The starting design was a 68-residue helical minibinder against an EfeO-type cupredoxin-like domain-containing protein from a mine drainage metagenome.

Target: MKRTLTTFIATLALVALGAGARPAGAAGVTNEVAAAGATSIVASSDGKFTPSTIVMHVGKTTTLHLTSSGGVHGLVSNRLHIPLTRIQPGKTVNVAVTPTKAGTYVLPCAIFCGLNHANMKLTVIVKQ

Starting binder: SIEEARELLAEFQRVARENIGDPAAVDALIHEYYDRLMVVKLQVENDPEFFEILDEFHAFVKEIKAQQ

Every structure and effect described here came from computation rather than measurement.

The binder's second and third helices lay across the target's strand from Thr104 to Pro108 and the loop that follows, including Phe112 and His117. The end of helix 2 and the binder's adjoining loop reached another target loop, Val76 to Arg79. Below, residues numbered 76 or higher are the target's, and the rest are the binder's. Each round began from the best design so far, called the parent.

## Round 1: L54R

Leu54, on helix 3, rested against the target's Pro108. With L54R, the binder was predicted to bind about as tightly, and the parent stayed. Arg54 kept that contact and hydrogen-bonded to the backbone of His117 and Ala118, but repulsion from the target's nearby Lys121 may have cancelled any gain.

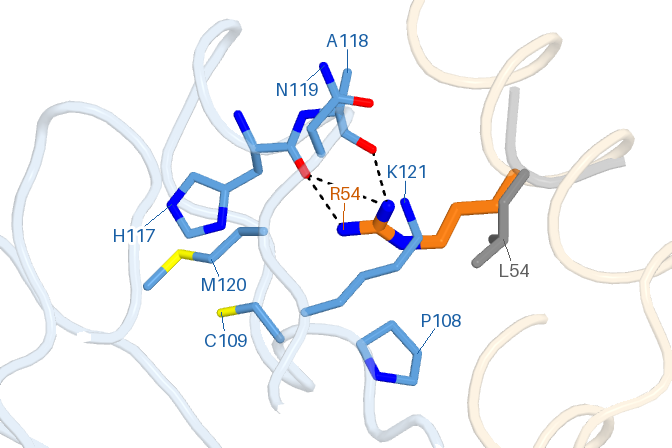
L54R near target Pro108, His117, Ala118 and Lys121, with the old side chain gray, the new one orange and target residues blue. These views use one predicted model apiece and draw its polar contacts as dashes; only those that persist from model to model count as bonds in the text.

## Round 2: H58Y

His58, on helix 3, touched the target's His117 and Ala118. H58Y shifted predicted binding favorably and was carried forward. Tyr58 kept both neighbors and added Phe112 and Leu115. The binder's Val61 and Lys62 also reached Leu115, though Tyr34 lost its hydrogen bond and packing with His117. The larger ring probably covered this hydrophobic loop better.

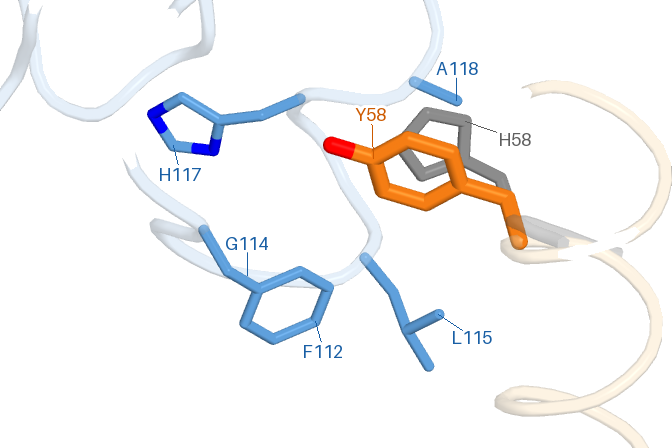
H58Y beside target Phe112, Leu115, His117 and Ala118.

## Round 3: F50M

Phe50, on helix 3, had no lasting contact with the target. Checked computationally, F50M looked like a downgrade and was dropped. Met50 also stayed clear, while the binder's Glu45 gained a salt bridge to Arg79. These contacts did not explain the loss.

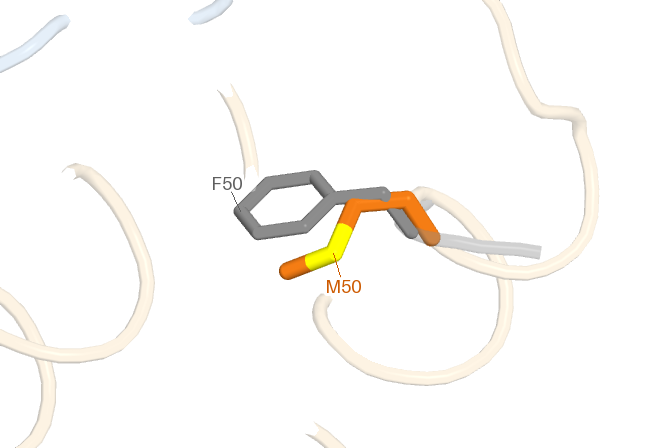
F50M, with no target residue near enough to draw.

## Round 4: F51V

Phe51, on helix 3, lay against the target's Val106, Pro108 and Lys121. With F51V applied, binding was expected to weaken greatly, so the parent stayed. The variant could not be placed reliably on the target. Valine was probably too short to span the surface the ring had covered.

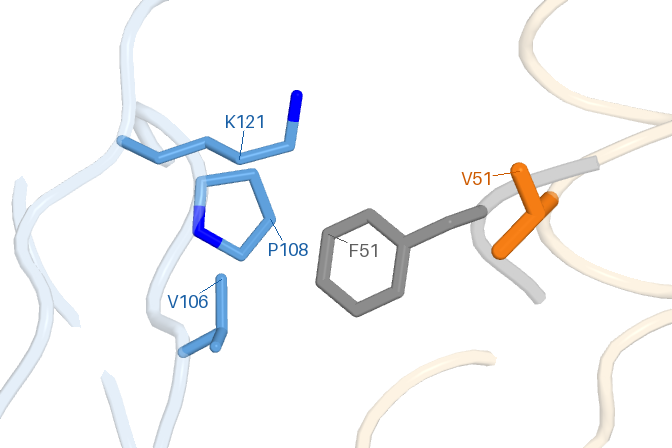
F51V beside target Val106, Pro108 and Lys121.

## Round 5: E45A

In this parent, loop residue Glu45 hydrogen-bonded to the target's Ser77 and the backbone of Asn78 and Arg79. The E45A variant's predicted grip was far looser, and it was discarded. No dependable arrangement of the complex emerged. Alanine's methyl group cannot form hydrogen bonds, so the replacement may have removed a polar anchor.

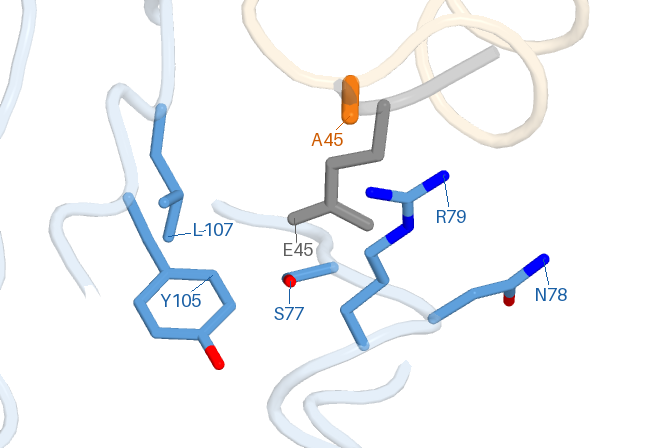
E45A near target Ser77, Asn78 and Arg79.

## Round 6: M38I

Met38, on helix 2, touched the target's Pro108 and Ala110. With M38I, the binder was predicted to bind more tightly and became the parent. Ile38 touched only Ala110, and the binder's Leu42 lost a backbone hydrogen bond to Asn78. Fewer contacts did not explain a gain, though the less flexible isoleucine may have cost less to fix in place.

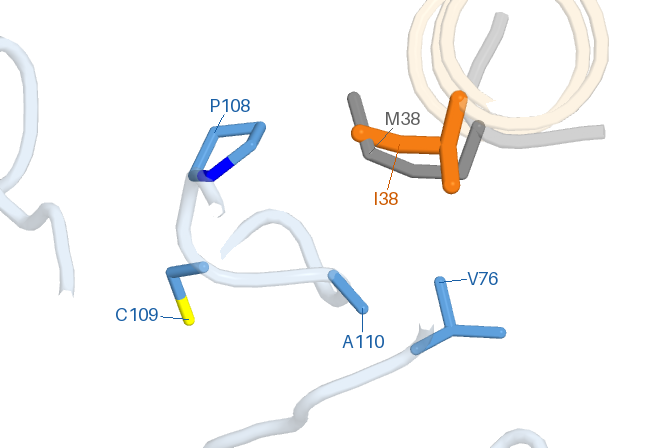
M38I near target Val76, Pro108, Cys109 and Ala110.

## Round 7: N46G and F50M

Loop residue Asn46 grazed the target's Thr104 and Tyr105, while Phe50 sat outside the interface. Placed in the parent, N46G and F50M shifted predicted binding very unfavorably, and neither was kept. The binder's position became uncertain, and this round alone could not separate the two effects.

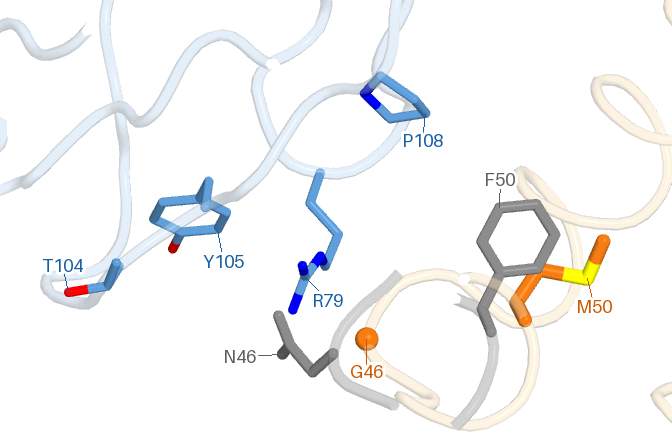
N46G and F50M with target Arg79, Thr104, Tyr105 and Pro108.

## Round 8: N46G

Asn46, lightly touching Thr104 and Tyr105, was next replaced alone. In the prediction, N46G looked like a downgrade and was dropped. Gly46 only brushed the target's Arg79, and glycine may have made the binder's loop too mobile. The loss was smaller than in round 7, suggesting that F50M had added to it there.

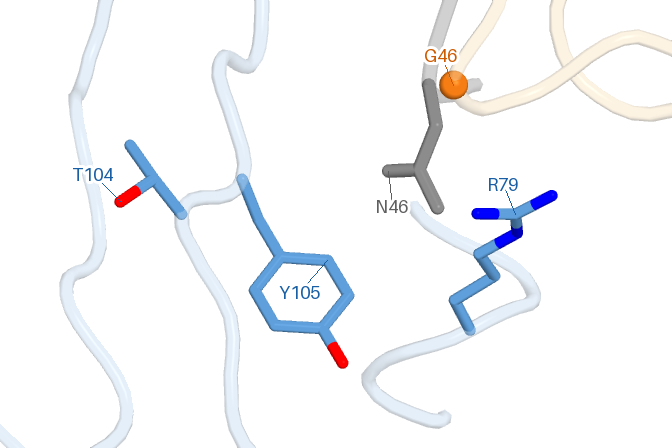
N46G near target Arg79, Thr104 and Tyr105.

## Round 9: Q43P and L54R

Gln43, on helix 2, made no regular target contact, and Leu54 now only grazed Pro108. With Q43P and L54R applied, binding was expected to weaken, so the parent stayed. Arg54 again bonded to the backbone of His117 and Ala118, and Pro43 brushed Asn78 and Arg79. However, the binder's Lys41 lost Val106 and Pro108, and Leu42 lost Ser77. Proline may have distorted the helix, although it was never tested alone.

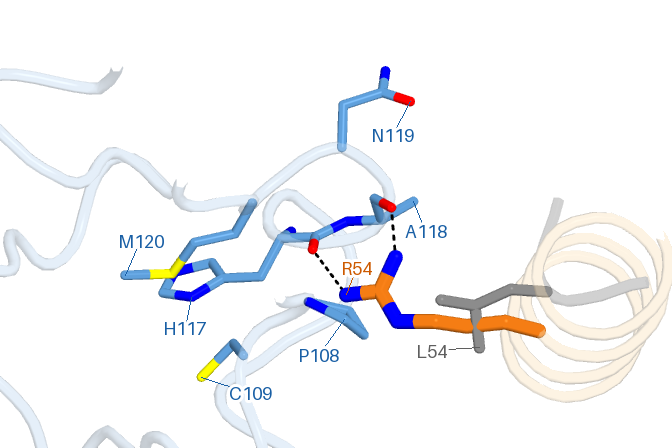
L54R near target Pro108, His117 and Ala118.

## Round 10: L42G

Leu42, on helix 2, nestled against the target's Val76, Ser77 and Asn78. The L42G variant's modelled grip was looser, and it was set aside. Gly42 kept only a faint touch on Asn78. Removing the side chain probably cost both packing and helix stability.

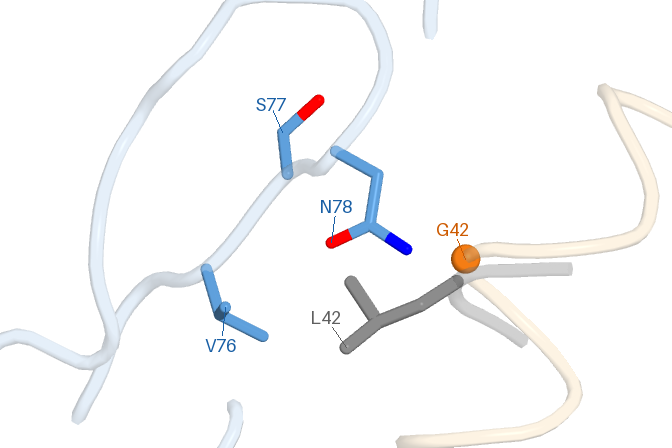
L42G beside target Val76, Ser77 and Asn78.

## Round 11: I30F and F51M

Ile30, on helix 2, met the target's Phe112, while Phe51 covered Val106, Pro108 and Lys121. With I30F and F51M, the binder was predicted to bind far less tightly, and the pair was dropped. No trustworthy placement was found. Crowding at Phe112, loss of the ring at position 51, or both could have been responsible.

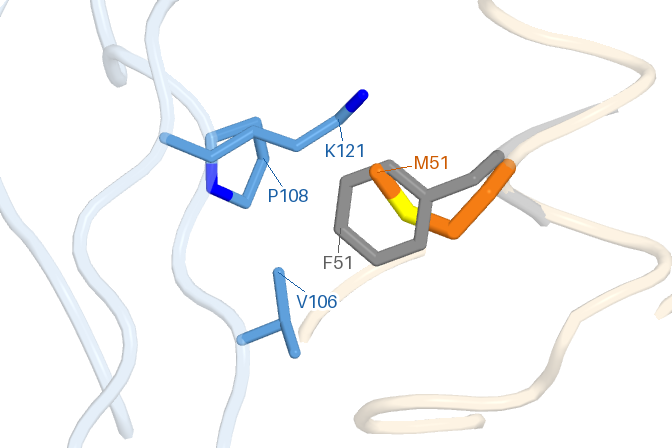
F51M laid onto the parent's pose, beside target Val106, Pro108 and Lys121.

## Round 12: L54A and D55I

On helix 3, Leu54 lightly touched the target's Pro108, and Asp55 brushed Ala118. Together, L54A and D55I moved computed binding sharply downward and were not kept. The complex had no reliable geometry. Such faint original contacts did not explain so large a loss, and neither replacement was isolated.

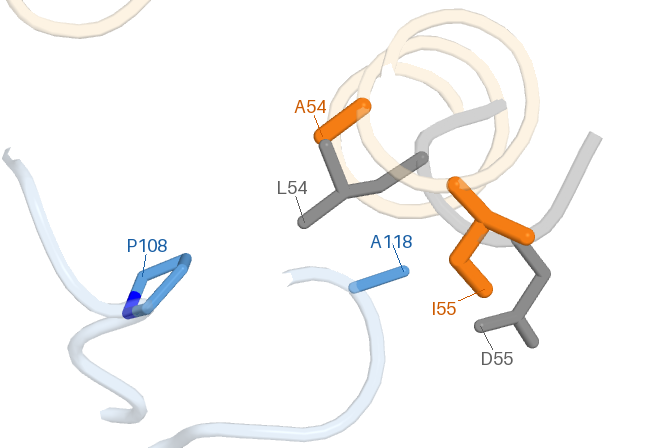
L54A and D55I near target Pro108 and Ala118.

## Round 13: F51A

The parent's Phe51 still covered Val106, Pro108 and Lys121. On computation, F51A looked like a major downgrade and was discarded. Ala51 made no sustained contact with the target. As with valine, a small hydrophobic group seemed unable to stand in for the broad ring.

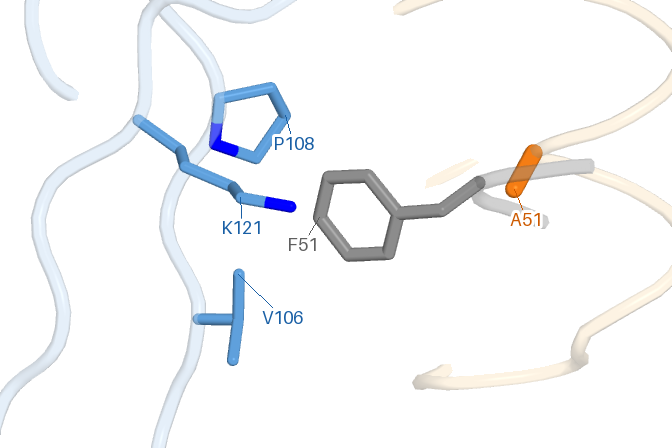
F51A beside target Val106, Pro108 and Lys121.

## Round 14: Y58Q

Tyr58 lay against the target's Phe112, Leu115, His117 and Ala118. Under Y58Q, binding was expected to weaken, so tyrosine stayed. Gln58 retained only His117, and the binder's Lys62 lost Leu115. Like the original histidine, glutamine probably offered too little nonpolar surface for this loop.

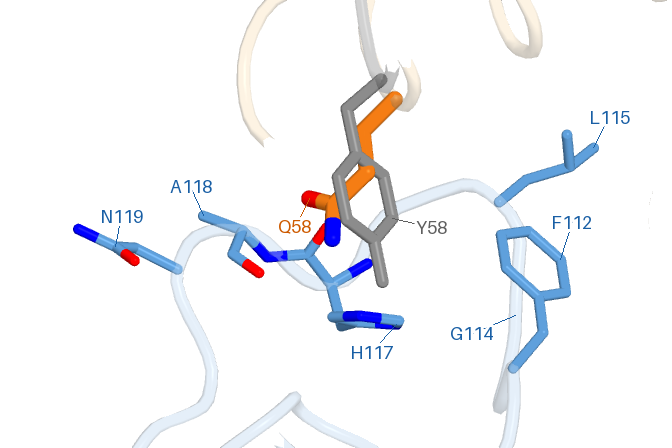
Y58Q beside target Phe112, Leu115, His117 and Ala118.

## Round 15: Y34L

Tyr34, on helix 2, hydrogen-bonded to the target's Cys109 backbone and touched Ile111 and Phe112. The Y34L variant's computed grip was much looser, and the parent stayed. How the variant sat was left unresolved. Leucine lacks both the ring and the hydroxyl, and either loss may have mattered.

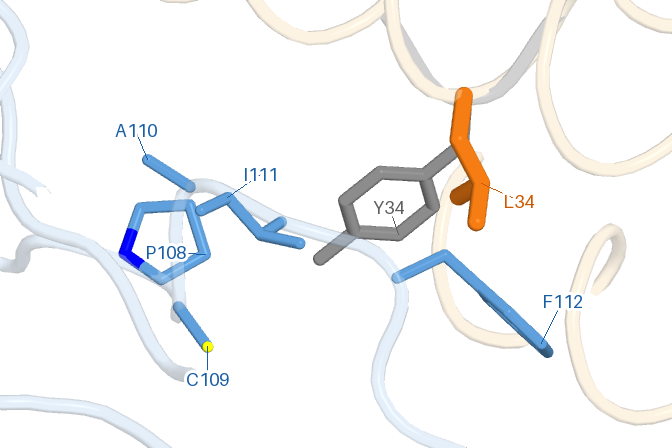
Y34L laid onto the parent's pose, near target Cys109, Ile111 and Phe112.

## Round 16: K41L and F51K

Lys41, on helix 2, hydrogen-bonded to the target's Val106 backbone and touched Pro108. Phe51 lay against both residues and Lys121. With K41L and F51K, the binder was predicted to bind less tightly, and neither was kept. Neither new side chain engaged the target, so the hold on its strand probably suffered. New contacts from Tyr34 to Ala110, Glu45 to Asn78 and Asn46 to Arg79 may have made this loss milder than the others involving position 51.

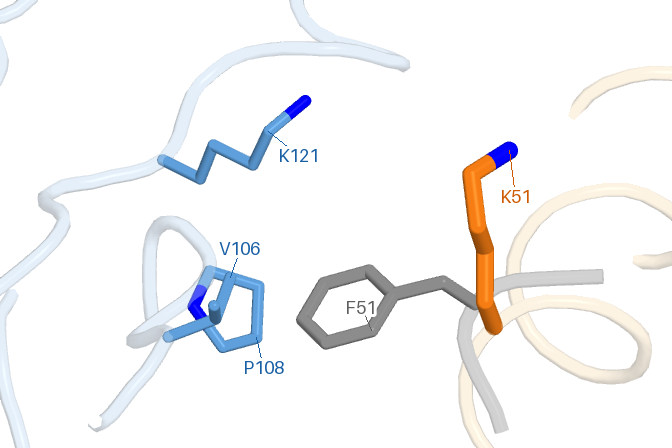
F51K beside target Val106, Pro108 and Lys121.

## Round 17: D55Q and F57S

On helix 3, Asp55 grazed the target's Ala118, and Phe57 leaned on Phe112. Introduced into the parent, D55Q and F57S shifted predicted binding far for the worse and were dropped. The binder found no convincing position. Lost aromatic packing was a plausible cause, but Asp55 had also been replaced in round 12, so its part remained open.

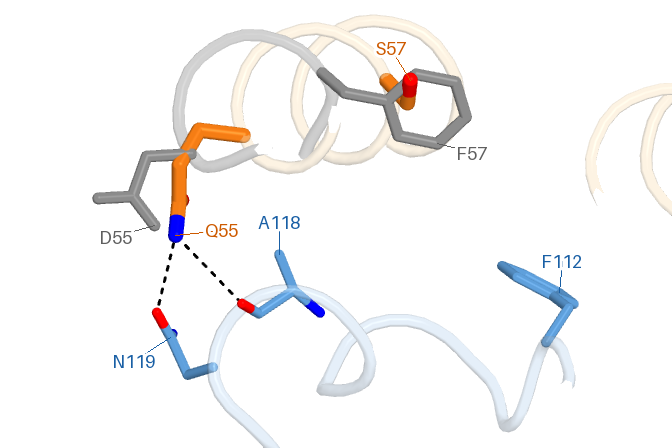
D55Q and F57S near target Phe112, Ala118 and Asn119.

## Round 18: I2V and V61A

Ile2, on helix 1, had no persistent target contact, while Val61, on helix 3, touched Leu115. Checked computationally, I2V with V61A looked like an upgrade, and both were kept. Ala61 only skimmed Leu115, but the binder's Lys62 gained a hydrogen bond to Asn116, and Lys65 settled against Leu115. The smaller alanine may have let the helix approach this loop, though neither replacement was tested alone.

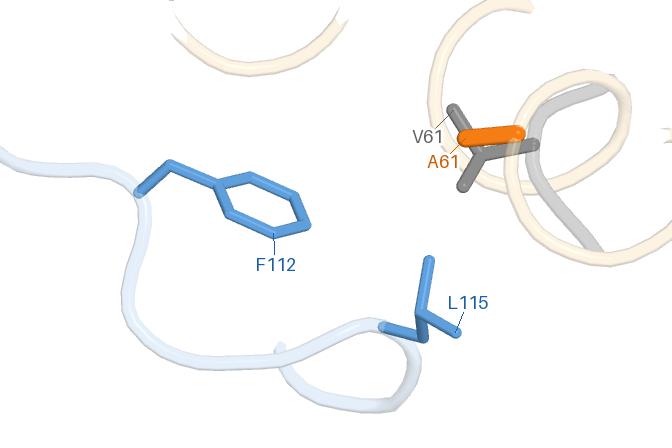
V61A near target Phe112 and Leu115.

## The final design

The best design came from round 18 and carried I2V, M38I, H58Y and V61A. It was predicted to bind far better than the start, with a confidently modelled interface.

Final binder: SVEEARELLAEFQRVARENIGDPAAVDALIHEYYDRLIVVKLQVENDPEFFEILDEFYAFAKEIKAQQ

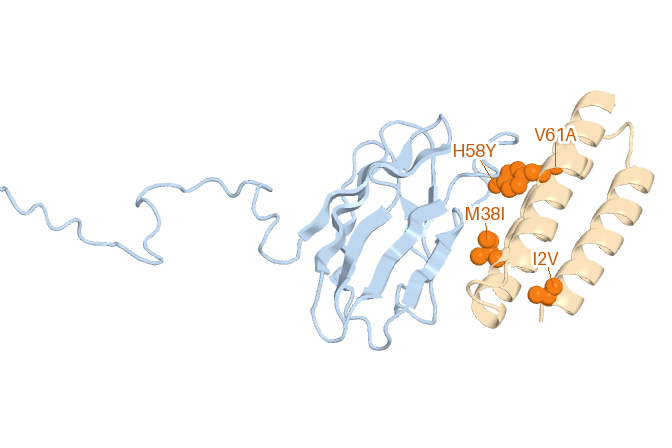
The final complex, with the target pale blue, the binder pale orange and side chains that differ from the start as orange spheres.

## What this target wants

The predictions favored aromatic side chains at three binder positions: Phe51 over the target's strand at Val106 and Pro108, Tyr34 bonded to the Cys109 backbone, and Tyr58 across the loop bearing Phe112 and Leu115. Around them, they favored isoleucine at 38 against Ala110, leucine at 42 against the Val76 loop, and polar Glu45 and Asn46 in the binder's connecting loop. Alanine at 61 was favored in company with valine at 2, with Lys62 and Lys65 reaching the target's Asn116 and Leu115.

The predictions disfavored trading those aromatic rings for nonaromatic side chains, trimming Glu45 to alanine, putting glycine at 42 or 46, and changing Phe50 to methionine even though it lay outside the interface. Evidence for keeping Ile30, Lys41, Asp55 and Phe57, and for avoiding proline at 43 or alanine at 54, came only from paired replacements and was less certain.